The target is the Protein DA1-like domain-containing protein from Lentzea waywayandensis, possibly a single domain of it: MTHSWQHSTTVAGIDVVRGLTRARFGATVAHEIGHAWLIQRGALVTDPVLVEGTCEVFASAWLKRQPGSYPGALREAMWTNPDQVYGEGYRRVREAVVRKGIHPVLHSLCTSGTLP

The starting antibody Fv, numbered sequentially along each chain: VH: DVQLQESGPSLVKPSQTLSLTCSVTGDSVTDRVWSWIRKFPGNRLEYMGFVMRFGRAYYNPSLKSRISITRDTSKNQYYLDLNSVTTEDTATYYCANGGLSYWGQGTLVTVSA VL: DIVLTQSPATLSVTPGNSVSLSCRASQSVDIYLHWYQQKSHESPRLLIKYGSTLESGIPSRFSGSGSGTDFTLSINSVETEDFGMYFCQQSDRFPYTFGGGTKLEIK

Co-folded model of the target and the binder:
């Protein structure tokens, strides 16, 4: 995705659409950064539910830092996703992060391939 | 209202590639998980694998060197290719969504000389 | 791979009576166990997800219970349209696996 380097600030429909597109794109990039991170670390996790769930946590963490209400709506959609991989993976990893913190969870996924 | 429909040959010769198509209506294949499952004679079900966004796919290790699951978002379809088939691959093949809440009707594929 | 063992293999019942079907996992699958019905010449139909959550559109006479390794599908007052195969499936870890099924048939 390519962003425009414009200096004007506009509350027009184009800027709103760019904001919605930015959030979806940023979440997607953050998800893929999760994959790259696991690969770079030589992580032992191979279960696609945990792999994809971890990458969704990367996306959710990025969305949490974004302004406006739309990133929060995307995070809610991720939480309620009925899919057995994306949705379930996200819920499992996020719940582990809530209980143990992000660093212990990532450490466990990298060193043992499981959630702590 | 999501609907899935399998299509492809009903007879495949040993050593050839079994190729099936799943056509999806009522939802986009782009950002969801899409699965292939097969049911052998004798009622044994096997989860074969799935494909997701960017074409990322995960396969049952029992099939990993023979299976490929791909998609074409412009046609709203996804595909199963199973290489080097034997008579043991005779089964009814189903496509399904990631939650396994929507299934195609199933297509029987017989592997026979 | 997680092995799911369903029992009994066949269960004969008179309509109006209640039944319970068992699914036992070789190791804990937490709540990530789902139940499907499959009638002759039909596709599997999701009944219960996550051990006990009734899928939308499924009659309330179906219920699920259990967690960990032992799960039960219960059908209160079996109706004639309930006869067929029942499968459990785990989504705790990949590859997902199915049980061998229980055939529910008329007595």
């Amino acid at each position: 995705m390519t962003h425009s380097w414009q200096h004007s600030t506009t509350v027009a429909g184009i800027d709103v659409v760019r904001g919605l597109t930015r959030a979806r794109f940023g979440a997607t990039v953050a998800h893929e950064i999760g994959h790259a991170w696991l690969i770079q670390r030589g992580a032992l996790v191979t279960d696609p539910v945990l792999v994809e769930g971890t990458c969704e946590v990367f996306a959710s963490a990025w969305l949490k830092r974004q302004p406006g209400s739309y990133p929060g709506a995307l995070r809610e959609a991720m939480w309620t996703n009925p899919d057995q991989v994306y949705g379930e993976g996200y819920r499992r990893v996020r719940e582990a992060v809530v209980r143990k913190g992000i660093h212990p969870v990532l450490h466990s996924l990298c060193t043992s391939g499981t959630l702590p | 209202d999501v609907q899935l429909q399998e299509s492809g040959p009903s007879l495949v010769k040993p050593s050839q590639t079994l190729s099936l198509t799943c056509s999806v209506t009522g939802d986009s294949v782009t950002d969801r998980v899409w699965s292939w499952i097969r049911k052998f004679p004798g009622n044994r079900l096997e989860y074969m694998g799935f494909v997701m966004r960017f074409g990322r796919a995960y396969y049952n290790p029992s099939l990993k060197s023979r299976i490929s699951i791909t998609r074409d978002t412009s046609k709203n379809q996804y595909y199963l290719d199973l290489n080097s088939v034997t008579t043991e691959d005779t089964a009814t093949y189903y496509c399904a969504n990631g939650g396994l809440s929507y299934w195609g009707q199933g297509t029987l594929v017989t592997v026979s000389a | 791979d997680i092995v799911l063992t369903q029992s009994p293999a066949t269960l004969s019942v008179t309509p109006g009576n209640s039944v319970s079907l068992s699914c036992r996992a070789s190791q804990s699958v937490d709540i990530y166990l789902h139940w499907y019905q499959q009638k002759s010449h039909e596709s599997p139909r999701l009944l219960i997800k996550y051990g006990s959550t009734l899928e939308s559109g499924i009659p309330s006479r179906f219920s699920g219970s259990g967690s960990g390794t032992d799960f039960t599908l219960s059908i209160n007052s079996v109706e004639t349209e309930d006869f067929g195969m029942y499968f459990c499936q785990q989504s705790d870890r990949f590859p997902y696996t199915f049980g061998g099924g229980t055939k529910l048939e008329i007595k």

Every structure and every effect on binding described here comes from computation, not from an experiment.

Would F to S at heavy-chain position 54 strengthen the antibody's grip on the target?

Prediction: No, it weakens the grip greatly. In CDR-H2, F54 rests against the target's helical residues T28 and E32. The mutant has no reliable pose, which suggests that serine is too small to replace the ring. The starting design remains the parent sequence.

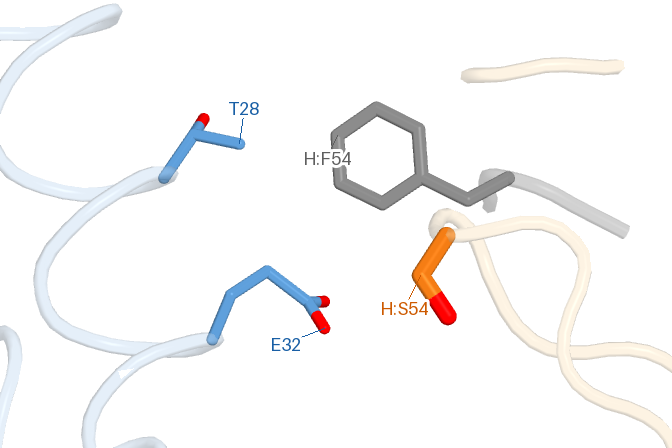
Heavy-chain F to S at position 54, with the old side chain gray, the new one orange and target T28 and E32 blue. The close-ups each come from a single predicted structure, whose polar contacts are dashed; a bond that most other predictions lack is treated as absent in the text.

Do V to Y at heavy-chain position 33 and Y to D at light-chain position 96 leave affinity intact?

Prediction: No, affinity drops sharply. Heavy-chain V33 lies against target D83 and Y86, while light-chain Y96 touches target V49 and Q84 and hydrogen-bonds to the Q84 backbone. The mutant cannot be placed with confidence. Either mutation could be responsible, and neither is kept.

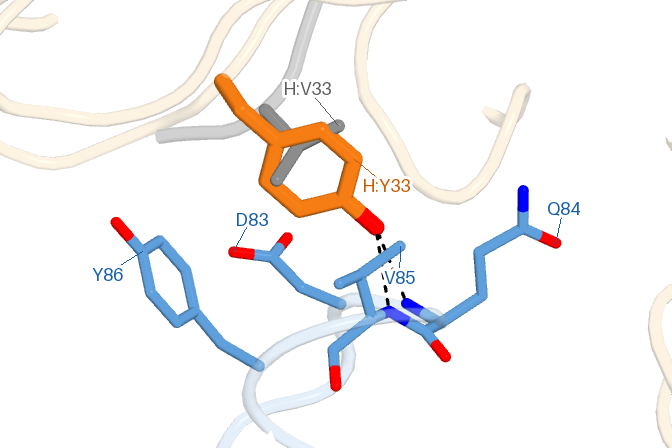
Heavy-chain V to Y at position 33, with target D83, Q84, V85 and Y86.

Does F to M at light-chain position 94 do anything to binding at all?

Prediction: Yes, it weakens it. F94, in CDR-L3, sets its ring against target P48 and makes a backbone hydrogen bond to target D47. With methionine the pose is uncertain, perhaps because a flexible chain suits proline less well than a flat aromatic face. F94 stays.

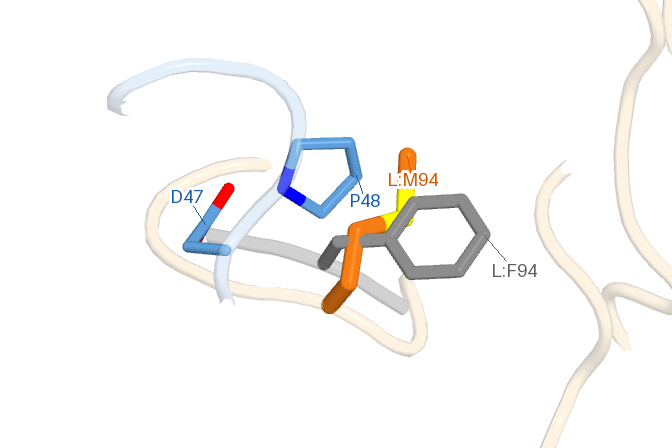
Light-chain F to M at position 94, with target D47 and P48.

Would F to Y at light-chain position 94 be a gain or a loss for binding?

Prediction: Neither one. Tyrosine preserves the contacts with target D47 and P48 and also reaches V49. Elsewhere, the light chain loses hydrogen bonds to target R91 and Q84. Keeping the ring seems enough to hold binding level, and the parent sequence is unchanged.

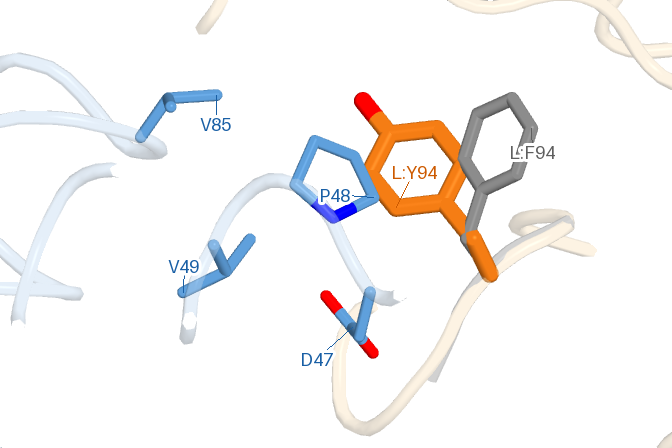
Light-chain F to Y at position 94, with the old binder laid onto the new pose beside target D47, P48, V49 and V85.

True or false: V to R at heavy-chain position 33, with G to S at heavy-chain position 99, would boost affinity.

Prediction: True, affinity goes up substantially. In CDR-H1, arginine retains valine's packing against target D83 and Y86, adds V85 and forms a salt bridge with D83. In CDR-H3, serine settles against target P82, which glycine only grazed. The charge pair is an attractive explanation, but the two effects cannot be separated. This mutant becomes the parent sequence.

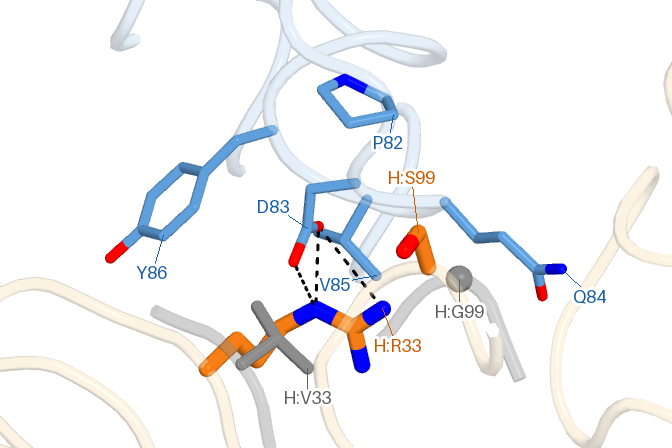
Heavy-chain V to R at position 33 and G to S at position 99, with target P82 through Y86.

Would Y to K at light-chain position 32 tighten the antibody's hold?

Prediction: No, it loosens it. Y32, in CDR-L1, lies across target E88 and R92, opposite charges on a helix. Lysine forms a salt bridge with E88, but gives up the packing on R92 and brings a positive charge close to it. A neutral ring appears to suit this mixed patch better, and Y32 stays.

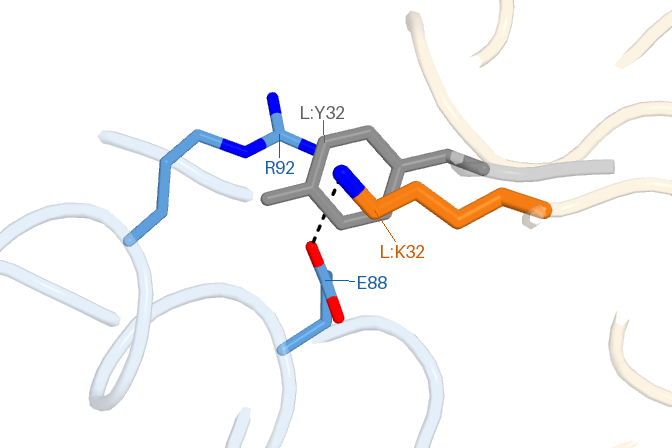
Light-chain Y to K at position 32, with target E88 and R92.

Do D to Q at position 92 and F to W at position 94, both light-chain mutations, leave affinity intact?

Prediction: Affinity actually increases. Glutamine replaces aspartate's salt bridge to target R92 with a hydrogen bond and keeps the backbone bond to it. Tryptophan holds target D47 and P48 as phenylalanine did, with a broader ring. Nearby, light-chain Y50 and S91 gain hydrogen bonds to target E88 and R92, respectively. Neither mutation can be credited alone, and both enter the parent sequence.

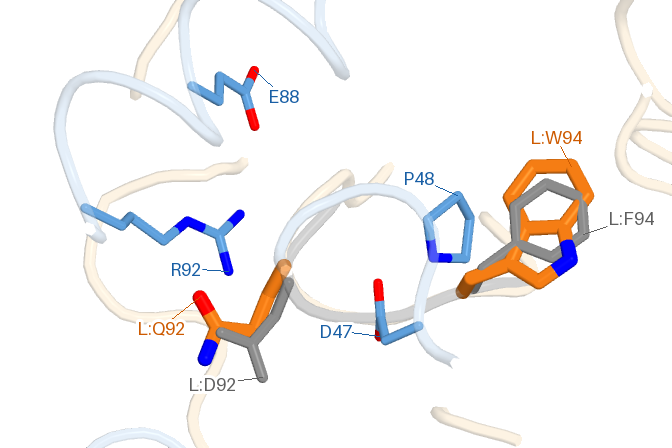
Light-chain D to Q at position 92 and F to W at position 94, with target D47, P48, E88 and R92.

Does Q to H at light-chain position 89 have any effect on binding?

Prediction: Yes, it weakens it. Q89, at the base of CDR-L3, hydrogen-bonds to target Q84, whereas histidine makes no lasting contact with the target. The shorter, stiffer side chain may be unable to meet Q84 as the flexible amide does. Q89 is retained.

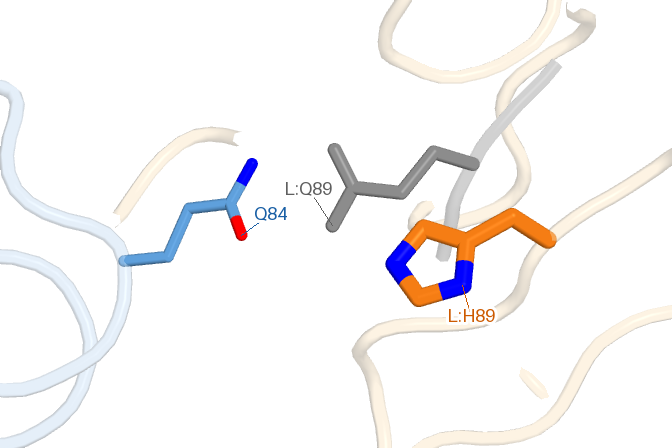
Light-chain Q to H at position 89, with target Q84.

Would S to D at light-chain position 91 be a gain or a loss for binding?

Prediction: A large loss. S91 touches target Q84, hydrogen-bonds to E88 and makes a backbone hydrogen bond to R92. Aspartate keeps only the Q84 contact. It is bulkier than serine, and its negative charge probably sits poorly near E88. The mutation is dropped.

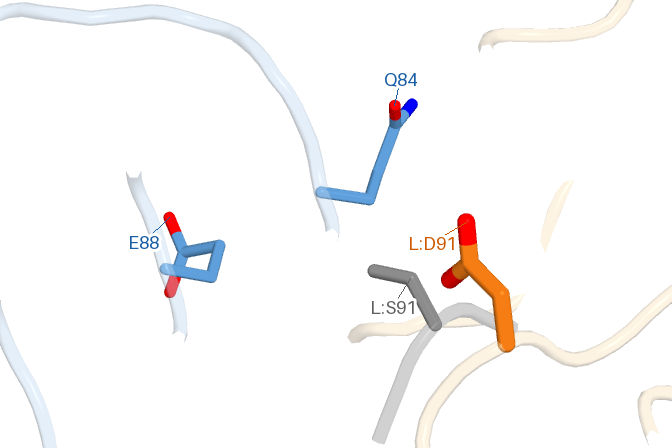
Light-chain S to D at position 91, with target Q84 and E88.

True or false: D to N at position 31 and R to I at position 56, both heavy-chain mutations, would raise affinity.

Prediction: False; affinity goes down steeply. D31 forms a salt bridge with target R24. R56 forms another with target E32, and also packs against and hydrogen-bonds to target H35. Neither uncharged replacement keeps a stable contact, and heavy-chain Y58 loses its hydrogen bond to target E52. The lost charge pairs probably matter, in unknown proportions. The parent sequence stands.

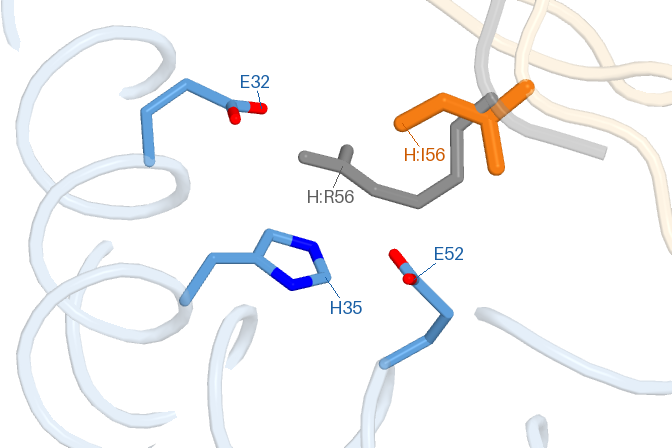
Heavy-chain R to I at position 56, with target E32, H35 and E52.

Would S to R at light-chain position 91 strengthen the grip?

Prediction: No, it weakens it severely. Arginine touches and hydrogen-bonds to target Q84, but loses serine's bonds to target E88 and R92, just as aspartate does. Since both charges fare badly, the site likely needs a small, neutral side chain. S91 stays.

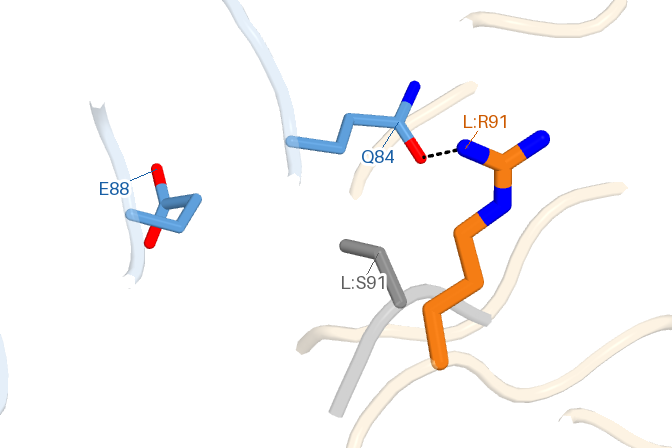
Light-chain S to R at position 91, with target Q84 and E88.

Does S to N at heavy-chain position 99 leave affinity intact?

Prediction: It does more than that: affinity increases. Serine only leans on target P82. Asparagine hydrogen-bonds to the backbone of target P82 and Q84 and packs against D83 and Q84. Its amide seems well matched to this loop's backbone, enough to offset the Q84 contacts lost by heavy-chain G98 and L100. N99 joins the parent sequence.

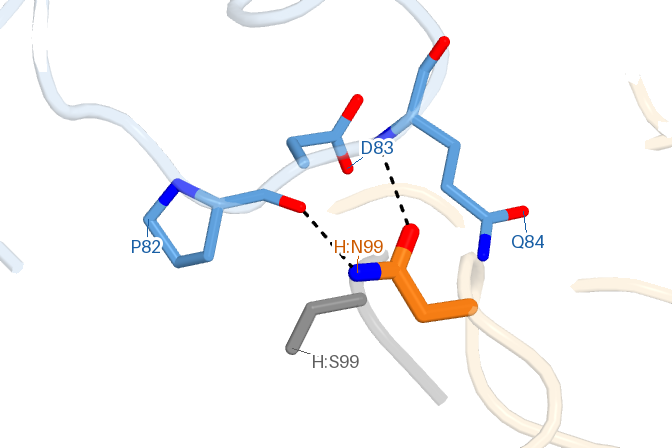
Heavy-chain S to N at position 99, with target P82, D83 and Q84.

Do R to S at position 33 and R to N at position 56, both heavy-chain mutations, do anything to binding?

Prediction: Yes, they weaken it drastically. The arginines form salt bridges with target D83 and E32, respectively, and pack against neighbouring residues. The short, neutral replacements leave no dependable pose. Losing charge and reach at either site could explain this, and both arginines remain.

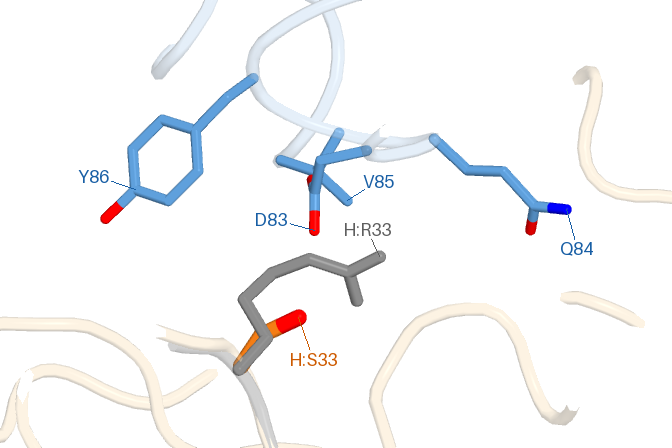
Heavy-chain R to S at position 33, with the mutant laid onto the earlier design's pose beside target D83, Q84, V85 and Y86.

Would R to K at both heavy-chain positions 33 and 56 be a gain or a loss?

Prediction: A heavy loss. Lysine preserves the positive charges that pair with target D83 and E32, yet no convincing pose emerges. At one site at least, charge alone appears insufficient; arginine's flat guanidinium group offers more hydrogen bonding and packing surface. Neither lysine is kept.

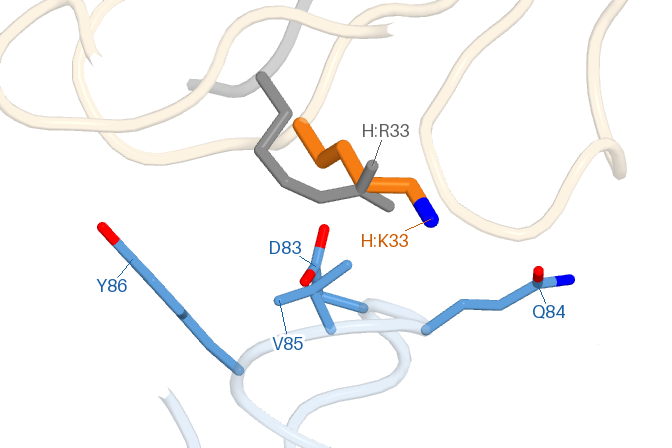
Heavy-chain R to K at position 33, with target D83, Q84, V85 and Y86.

True or false: N to S at heavy-chain position 99, with Q to R at light-chain position 92, would boost affinity.

Prediction: False; affinity goes down. Serine returns to touching target P82 and gives up asparagine's hydrogen bonds, undoing the earlier gain. The new arginine packs against target R92 and keeps the backbone bond, but places like charges together. That may add to the cost, though it is not tested alone. The parent sequence is unchanged.

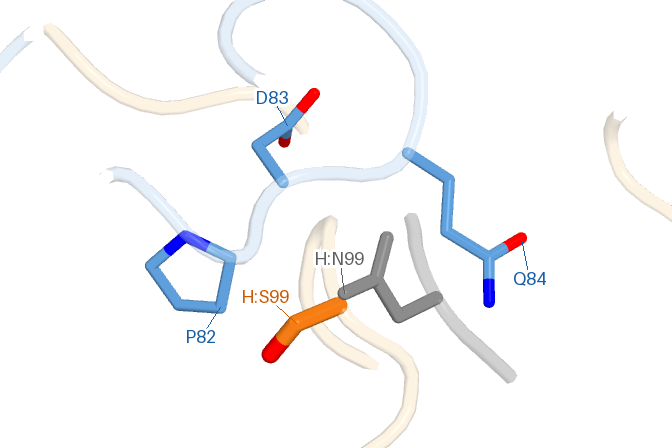
Heavy-chain N to S at position 99, with target P82, D83 and Q84.

Would Y to N at position 50 and Q to W at position 92, both light-chain mutations, strengthen the grip?

Prediction: No, binding stays roughly where it was. Y50, in CDR-L2, only brushes target P82 and Q84, and asparagine makes no consistent contact. Tryptophan trades glutamine's side-chain hydrogen bond to target R92 for packing, while the backbone bond persists. Both positions seem tolerant, unless opposing effects cancel. Neither mutation is carried forward.

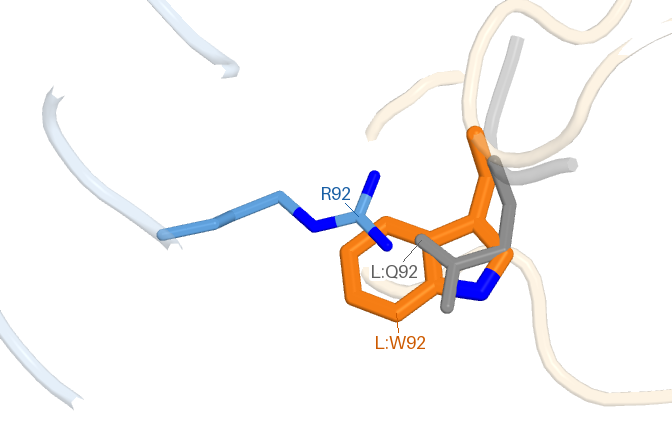
Light-chain Q to W at position 92, with target R92.

The best design, predicted to bind far better than the start, carries heavy-chain R33 and N99 and light-chain Q92 and W94: VH: DVQLQESGPSLVKPSQTLSLTCSVTGDSVTDRRWSWIRKFPGNRLEYMGFVMRFGRAYYNPSLKSRISITRDTSKNQYYLDLNSVTTEDTATYYCANGNLSYWGQGTLVTVSA VL: DIVLTQSPATLSVTPGNSVSLSCRASQSVDIYLHWYQQKSHESPRLLIKYGSTLESGIPSRFSGSGSGTDFTLSINSVETEDFGMYFCQQSQRWPYTFGGGTKLEIK

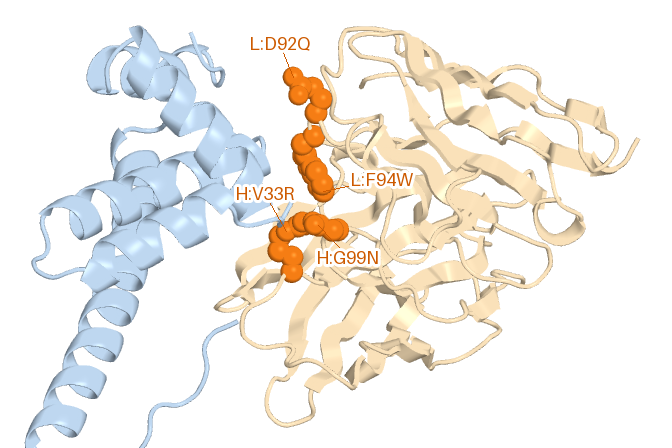
The final complex, with the target pale blue, the binder pale orange and side chains that differ from the start as orange spheres.

What does this target want from a binder? In the heavy chain, the predictions favor arginines at positions 33 and 56, facing target D83 and E32, an asparagine at 99 to bond with the backbone of the target's P82–Q84 loop, and phenylalanine at 54 against target T28 and E32. In the light chain, they favor an aromatic ring at 94 on target P48, tyrosine at 32 across target E88 and R92, a small serine at 91 and glutamine at 89. Light-chain position 92 is more forgiving, its backbone bonding to target R92 with every side chain tried.

They argue against losing the rings at heavy-chain 54 or light-chain 32 and 94, putting a larger, charged residue at light-chain 91, or replacing both heavy-chain arginines, even with lysine. A positive charge close to target R92 also looks best avoided.